# Fitting a minibinder to an archaeal RNA-modifying enzyme

The binder covers a patch of an archaeal 16S rRNA aminocarboxypropyltransferase made of several loops and neighbouring helices. This surface mixes aromatic and aliphatic side chains with exposed backbone and acidic groups.

Target sequence: MECHVRYEGDDDPEKCTARKLARFDLVALHNSARETPSGIVLDPHAEQALSPADRRDADNRVVALDCSWETADAERFSLRGPHRALPFLVAANPVNYGTPFQLTTAEALAGACCVLGERDVAETLLSKFRWGHTFLELNDEPLRRYAACADSAEVVAVQSEYLADAD

The starting design, 66 residues long: RFRRRRRRWELVGVRPVPADPNSDAVVSQAMLRNPELGTPQTLFLPGNEPEAARLARRFLRRFLNR

The two are predicted to dock like this:
């Protein structure tokens, strides 16, 4: 699985997990939608949740967005490939620890790789962060269950169990 | 000095997910936003729009705006 990031430049380099992954040659950074190769685009406004069924249409690529929402929205149709939203996952990064959906780029790519059956890639990405293993521990059960789903509807059904247990 | 305080997440809208001919599941997409965080989030929920809106508001209260 190749990991790619549509990257706009960062006002806070300490917090940019995409740049760290790129220094280790684990992701490719792209400065424009046009330069970004086709793949599964992780888009929080997508009309379909990511599922294992998406492996069939992937060019073996996952594309994360590390840019302002305005830029992502403006470029939505220029980012080639199917757009998918991640299911419910809990952040392990120090800034948003324990918060639903507030994932770093590294966590988003790792979660997507797990859902697509590429857990070894997710482990490699996360190994570059001291908190990285915690992401897989916090989300171990839902990630394994998402990866066992046949399609997006099954992923949503699994997700709903975790939303119902919110206390 | 910062306190641990809930942030105000808002339900912006709910729309149906297109039917899958191979599934009888009815799914809706709720759009969530926190003005302080900038990035909107989506949440897929079982049911039609009114059902999903109710679940989304419960999720906001119990998870994000607690």
């Amino acid at each position: 699985m190749e990991c790619h990031v549509r990257y706009e430049g960062d006002d806070d380099p300490e917090k940019c997990t995409a740049r760290k992954l790129a220094r280790f040659d684990l992701v490719a950074l792209h400065n424009s939608a046009r330069e970004t190769p086709s793949g599964i685009v992780l888009d929080p406004h997508a009309e379909q949740a990511l599922s294992p069924a998406d492996r069939r249409d992937a060019d073996n690529r996952v594309v994360a967005l590390d840019c302002s929402w305005e830029t992502a929205d403006a470029e939505r149709f220029s980012l080639r490939g199917p757009h998918r939203a991640l299911p419910f996952l809990v952040a392990a990064n120090p800034v948003n620890y324990g918060t639903p959906f507030q994932l770093t780029t590294a966590e988003a790519l790792a979660g997507a790789c797990c859902v697509l059956g590429e857990r070894d890639v997710a482990e490699t990405l996360l190994s570059k962060f001291r908190w990285g293993h915690t992401f897989l521990e916090l989300n171990d059960e839902p990630l394994r269950r998402y990866a066992a789903c046949a399609d997006s509807a099954e992923v949503v059904a699994v997700q709903s169990e975790y939303l119902a247990d919110a206390d | 000095r910062f306190r641990r305080r809930r942030r105000r997440w808002e339900l912006v809208g709910v729309r149906p997910v297109p039917a899958d001919p191979n599934s009888d599941a009815v799914v809706s997409q709720a759009m969530l936003r926190n003005p302080e965080l900038g990035t909107p989030q989506t949440l897929f929920l079982p049911g039609n729009e009114p059902e999903a809106a109710r679940l989304a508001r419960r999720f906001l209260r119990r998870f994000l705006n607690r």

Nothing here has been tested at the bench: structures and outcomes alike come from computation. Each mutant is built on, and compared with, the best design so far, called the reference. All mutations are in the binder.

## 1. F63E

Problem: What does F63E do in the binder's helix?

Solution: Predicted binding hardly changes, so the reference stays. Binder Phe63 lies against target Pro100 and Leu163, whereas glutamate finds no lasting partner. Binder Leu64 picks up target Phe101, which may compensate.

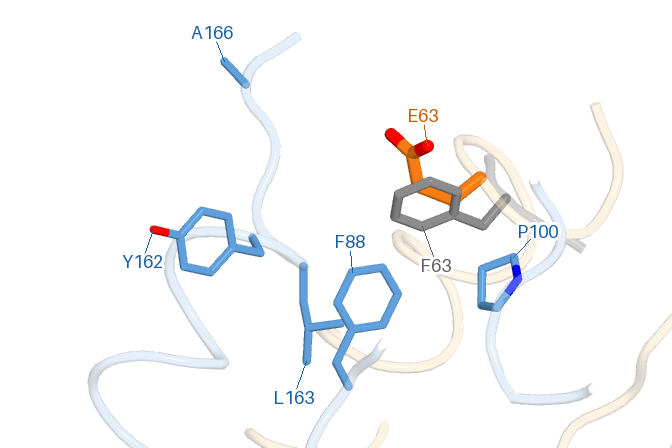
F63E near target Pro100 and Leu163, with the old side chain gray, the new one orange and target residues blue. In every panel, a dashed line is a polar contact in that particular model; the description keeps to bonds found in a majority of the models.

## 2. R15K and G38V

Problem: How do R15K, in the first strand, and G38V, in a loop, fare?

Solution: The mutant comes out behind in the prediction. Binder Arg15 forms a salt bridge with target Glu47 and a hydrogen bond to the His45 backbone, while binder Gly38 grazes target Trp69. Lysine offers fewer hydrogen-bond donors and valine restricts the loop, but with no dependable model of this complex, either could be responsible.

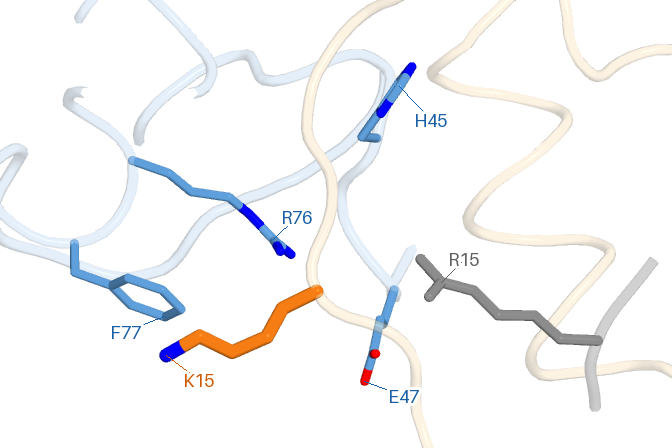
R15K laid onto the earlier design's pose, near target His45 and Glu47.

## 3. W9M and L64H

Problem: What follows from W9M in a loop and L64H in the helix?

Solution: Together they are predicted to weaken binding. In the reference, binder Trp9 rests on target Gln102 and binder Leu64 on target Pro100. The mutant's placement is uncertain, though losing a broad ring or adding polarity could each cost packing.

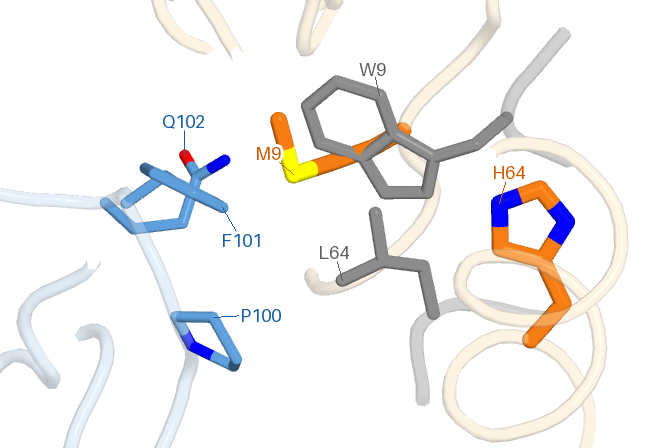
W9M and L64H beside target Pro100, Phe101 and Gln102.

## 4. Q29D and L37I

Problem: How does Q29D, in the second strand, pair with the loop mutation L37I?

Solution: This mutant is inferior by the score and cannot be positioned reliably. Binder Gln29 hydrogen-bonds to the backbone of target Ala46; binder Leu37 only brushes target Gln102. Aspartate is shorter and would bring negative charge near target Glu47, a plausible but unisolated cause.

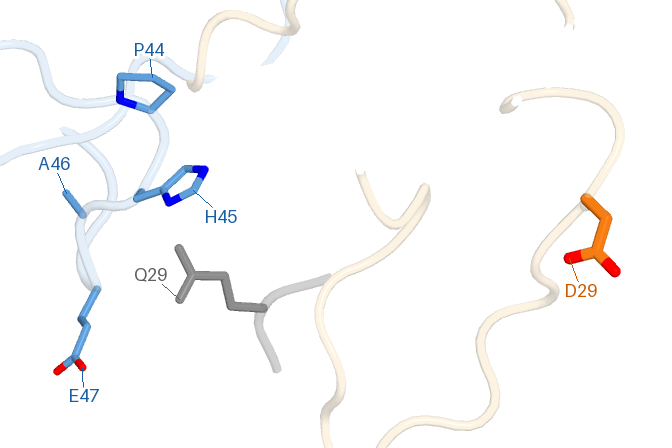
Q29D overlaid on the earlier pose, near target His45, Ala46 and Glu47.

## 5. V27A and P40V

Problem: What happens with V27A in the second strand and P40V in a loop?

Solution: The pair falls behind in the prediction, leaving no trustworthy pose. Binder Val27 meets target Val156, and binder Pro40 sits against target His45 and Trp69. Less nonpolar surface or a looser loop might explain the loss.

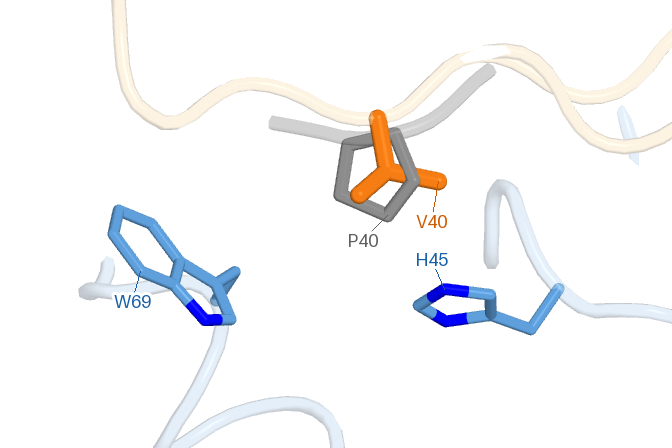
P40V next to target His45 and Trp69.

## 6. F59L and F63Y

Problem: How does the helix respond to F59L and F63Y?

Solution: The score is about level, and the reference stands. At binder position 59, leucine keeps target Phe88, Phe101 and Leu163 but loses Pro100. Binder Tyr63 retains target Pro100, trades Leu163 for Phe88, and hydrogen-bonds to the Tyr162 backbone. This greasy patch seems to accept several nonpolar arrangements.

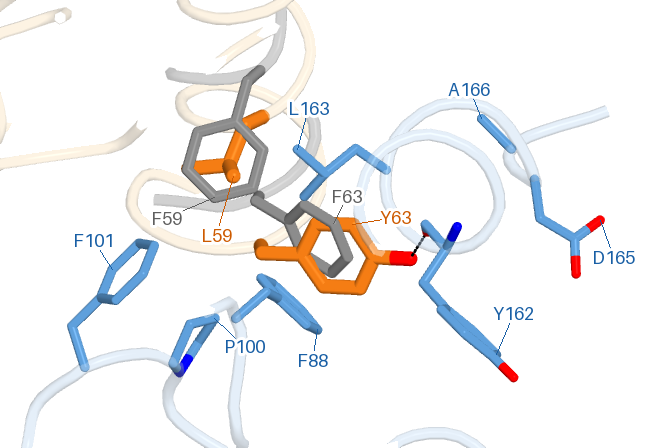
F59L and F63Y among target Phe88, Pro100, Phe101, Tyr162 and Leu163.

## 7. T42S

Problem: What is the effect of T42S in the third strand?

Solution: It is predicted to strengthen binding greatly and becomes the reference. Binder Thr42 presses on target Pro44 and His45 and hydrogen-bonds to the Pro44 backbone. Serine keeps that bond, adding a backbone-to-backbone bond with Pro44 and a bond to the Ala46 backbone. Dropping a methyl group probably lets the strand settle against this loop.

Elsewhere, binder Thr39 gains target Trp69, while binder Trp9 and Leu43 lose target Gln102 and Leu163, respectively.

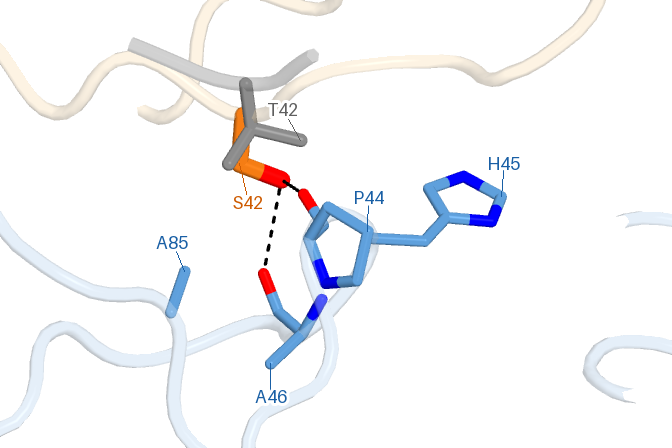
T42S beside target Pro44, His45 and Ala46.

## 8. F44M

Problem: With Ser42 in the binder, what does F44M do in the same strand?

Solution: The prediction is essentially a tie, so phenylalanine stays. Binder Phe44 touches target Glu47, Gln48, Ala49, Ala85 and Val156, and its backbone bonds to Gln159. Methionine loses only Ala85 and Val156, and other binder residues gain contacts. A flexible nonpolar chain apparently substitutes adequately.

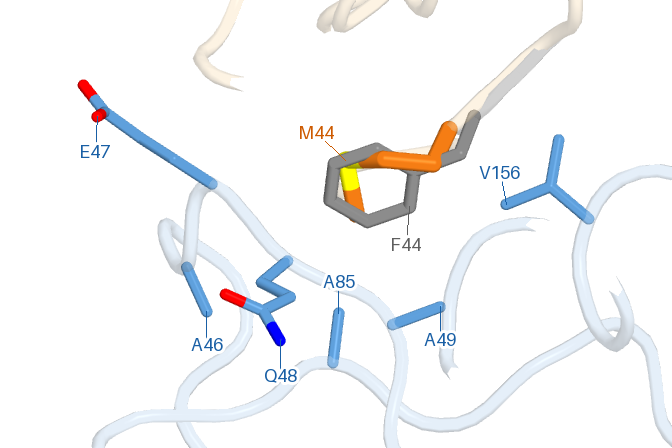
F44M among target Glu47, Gln48, Ala49, Ala85 and Val156.

## 9. L43E and F44A

Problem: What comes of combining L43E and F44A in the third strand?

Solution: The mutant lands far behind in the prediction, with no convincing placement. Binder Leu43 normally leans on target Phe101. Glutamate would put a charge against that ring, and alanine would vacate most of the space binder Phe44 fills. Both may contribute.

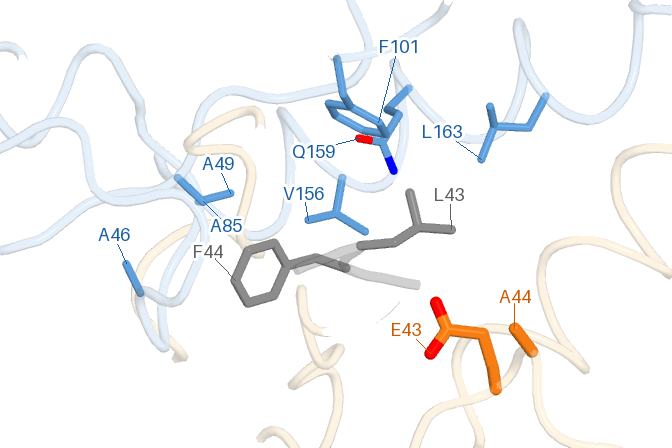
L43E and F44A superimposed on the earlier pose, near target Ala49, Ala85, Phe101 and Val156.

## 10. F44Y

Problem: How does F44Y compare with the reference?

Solution: It is far inferior by the score, and its binding mode is unresolved. The only addition is a hydroxyl on the ring that nestles by target Ala49, Ala85 and Val156. Since methionine is tolerated, the site likely lacks room or a partner for that polar tip.

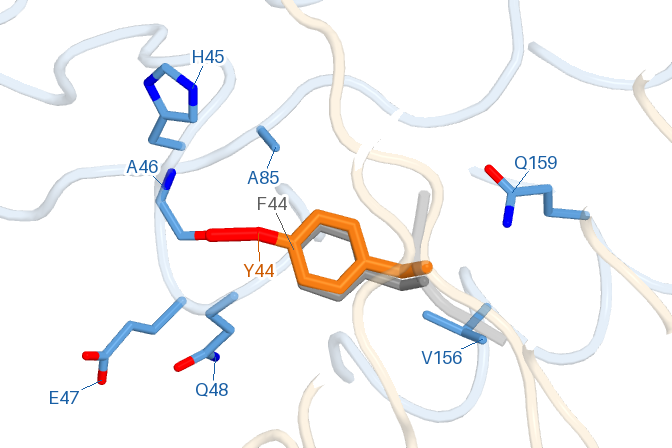
F44Y near target Glu47, Gln48, Ala85 and Val156.

## 11. L43I

Problem: What does L43I change in the third strand?

Solution: Predicted binding weakens sharply. Isoleucine keeps target Phe101 and adds Leu163, and binder Trp9 regains target Gln102. However, binder Ser42 loses its bond to target Ala46, and binder Thr39 leaves target Trp69. Branching next to the backbone may shift the strand, though the contacts only partly explain so large a drop.

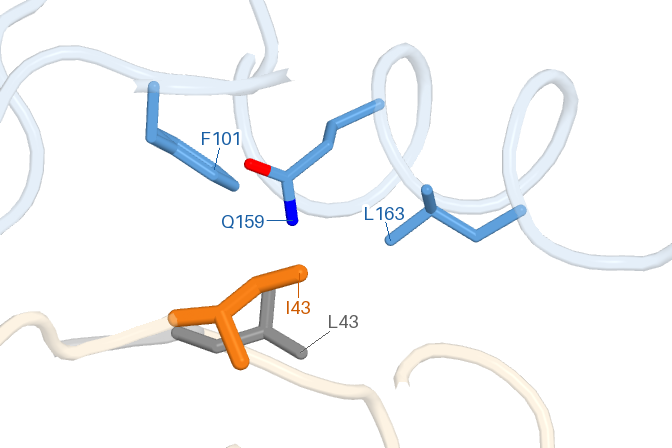
L43I beside target Phe101, Gln159 and Leu163.

## 12. S23R and L43Q

Problem: Where do the loop mutation S23R and the strand mutation L43Q leave the design?

Solution: They leave it well behind in the prediction, without a credible pose. Binder Ser23 just skims target Asp151 and Ala153, and glutamine at 43 would set a polar amide against target Phe101. A preference for leucine fits every mutant at that position, but the arginine's share is unknown.

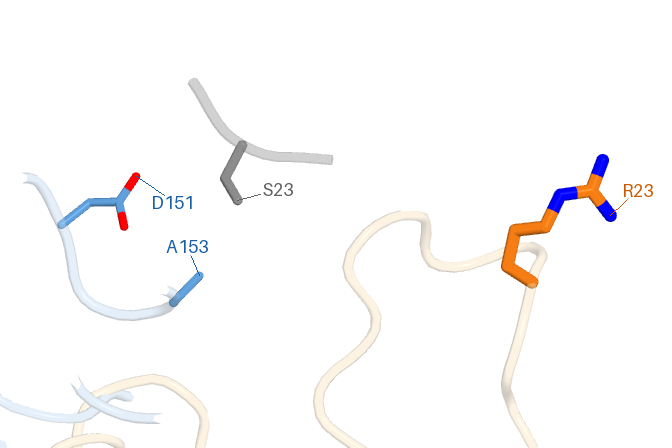
S23R placed on the earlier pose, near target Asp151 and Ala153.

## 13. Q29R and T39E

Problem: How do Q29R in the second strand and T39E in a loop perform?

Solution: Predicted binding is about unchanged, and neither is kept. Binder Arg29 bonds to the backbone of target His45 instead of Ala46 and lies along Glu47. Binder Glu39 keeps target Trp69 and adds Pro44. The extra contacts bring no clear net benefit.

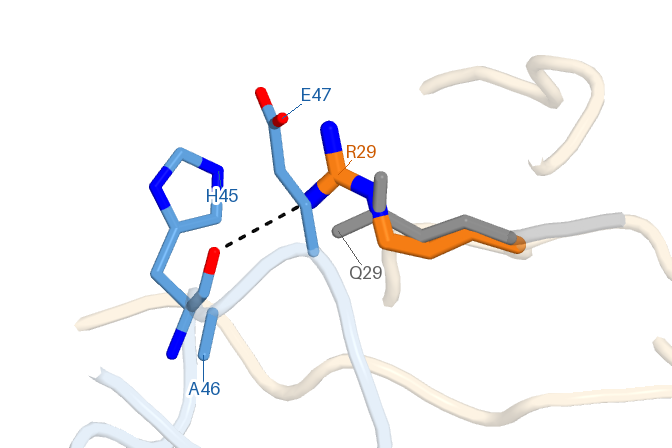
Q29R near target His45, Ala46 and Glu47.

## 14. M31H and S42Y

Problem: What do M31H and S42Y do in the second and third strands?

Solution: They are predicted to weaken binding severely. Binder Met31 rests on target His45, a contact histidine fails to hold. Binder Tyr42 touches His45 but loses all of serine's hydrogen bonds to target Pro44 and Ala46. The ring may be too bulky, although the two effects cannot be separated.

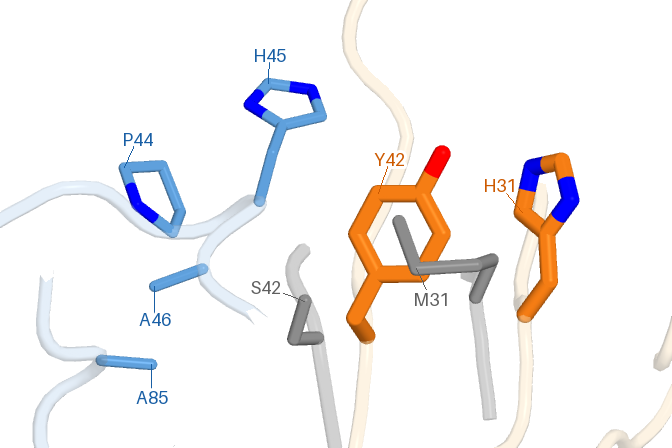
S42Y and M31H around target Pro44, His45 and Ala46.

## 15. Q29R and L55R

Problem: What happens when Q29R accompanies L55R in the helix?

Solution: The mutant comes out ahead in the prediction, and both mutations enter the reference. Binder Arg29 again engages the target's His45 backbone and Glu47. Binder Leu55 has no stable contact; arginine there lightly touches target Asp165, and binder Arg58 gains a salt bridge with target Asp167. More positive charge plausibly suits these acidic regions, but neither mutation is tested alone.

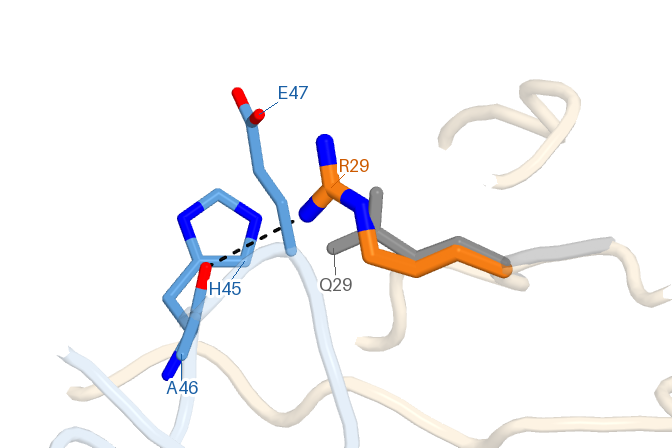
Q29R alongside target His45, Ala46 and Glu47.

## 16. S42R and P46A

Problem: How do S42R and P46A fare in the third strand?

Solution: The result is much inferior by the score, and the complex is poorly defined. Arginine may crowd the spot where binder Ser42 bonds to target Pro44 and Ala46. Alanine also removes the ring that binder Pro46 lays on target Ser160, so the cause remains open.

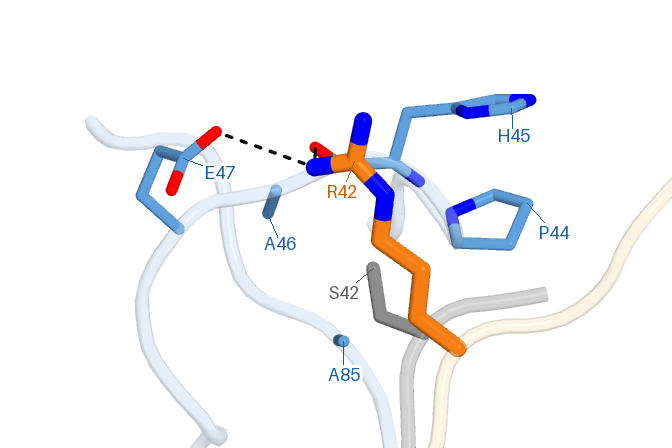
S42R near target Pro44, His45, Ala46 and Glu47.

## What this target wants

Mutant 15 is the best design overall, carrying T42S, Q29R and L55R. It is far superior to the start by the score, and its interface is modelled with confidence.

Final sequence: RFRRRRRRWELVGVRPVPADPNSDAVVSRAMLRNPELGTPQSLFLPGNEPEAARRARRFLRRFLNR

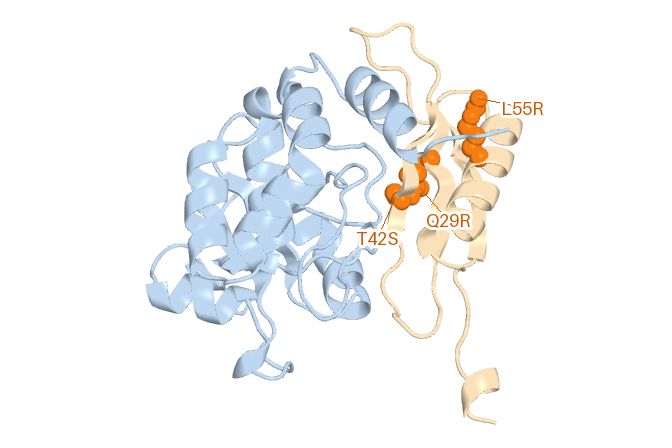
The final complex, with the target pale blue, the binder pale orange and side chains that differ from the start as orange spheres.

The predictions favor a close fit along the binder's third strand: a small serine at 42 bonding to the backbone of target Pro44 and Ala46, leucine at 43 against target Phe101, and nonpolar phenylalanine or methionine at 44 by target Ala49.

The binder's helix appears more forgiving. Phe59 and Phe63 cover the target's Phe88, Pro100 and Leu163 patch, yet tolerate the replacements tried. The favored design also sets binder Arg29 beside target Glu47, while binder Arg54 and Arg58 form salt bridges with the target's acidic tail.

The predictions argue most clearly against isoleucine at binder position 43 and tyrosine at 44. On the less certain evidence of paired mutations, they also disfavor bulk at 42, polar side chains at 43, alanine at 44 and aspartate at 29.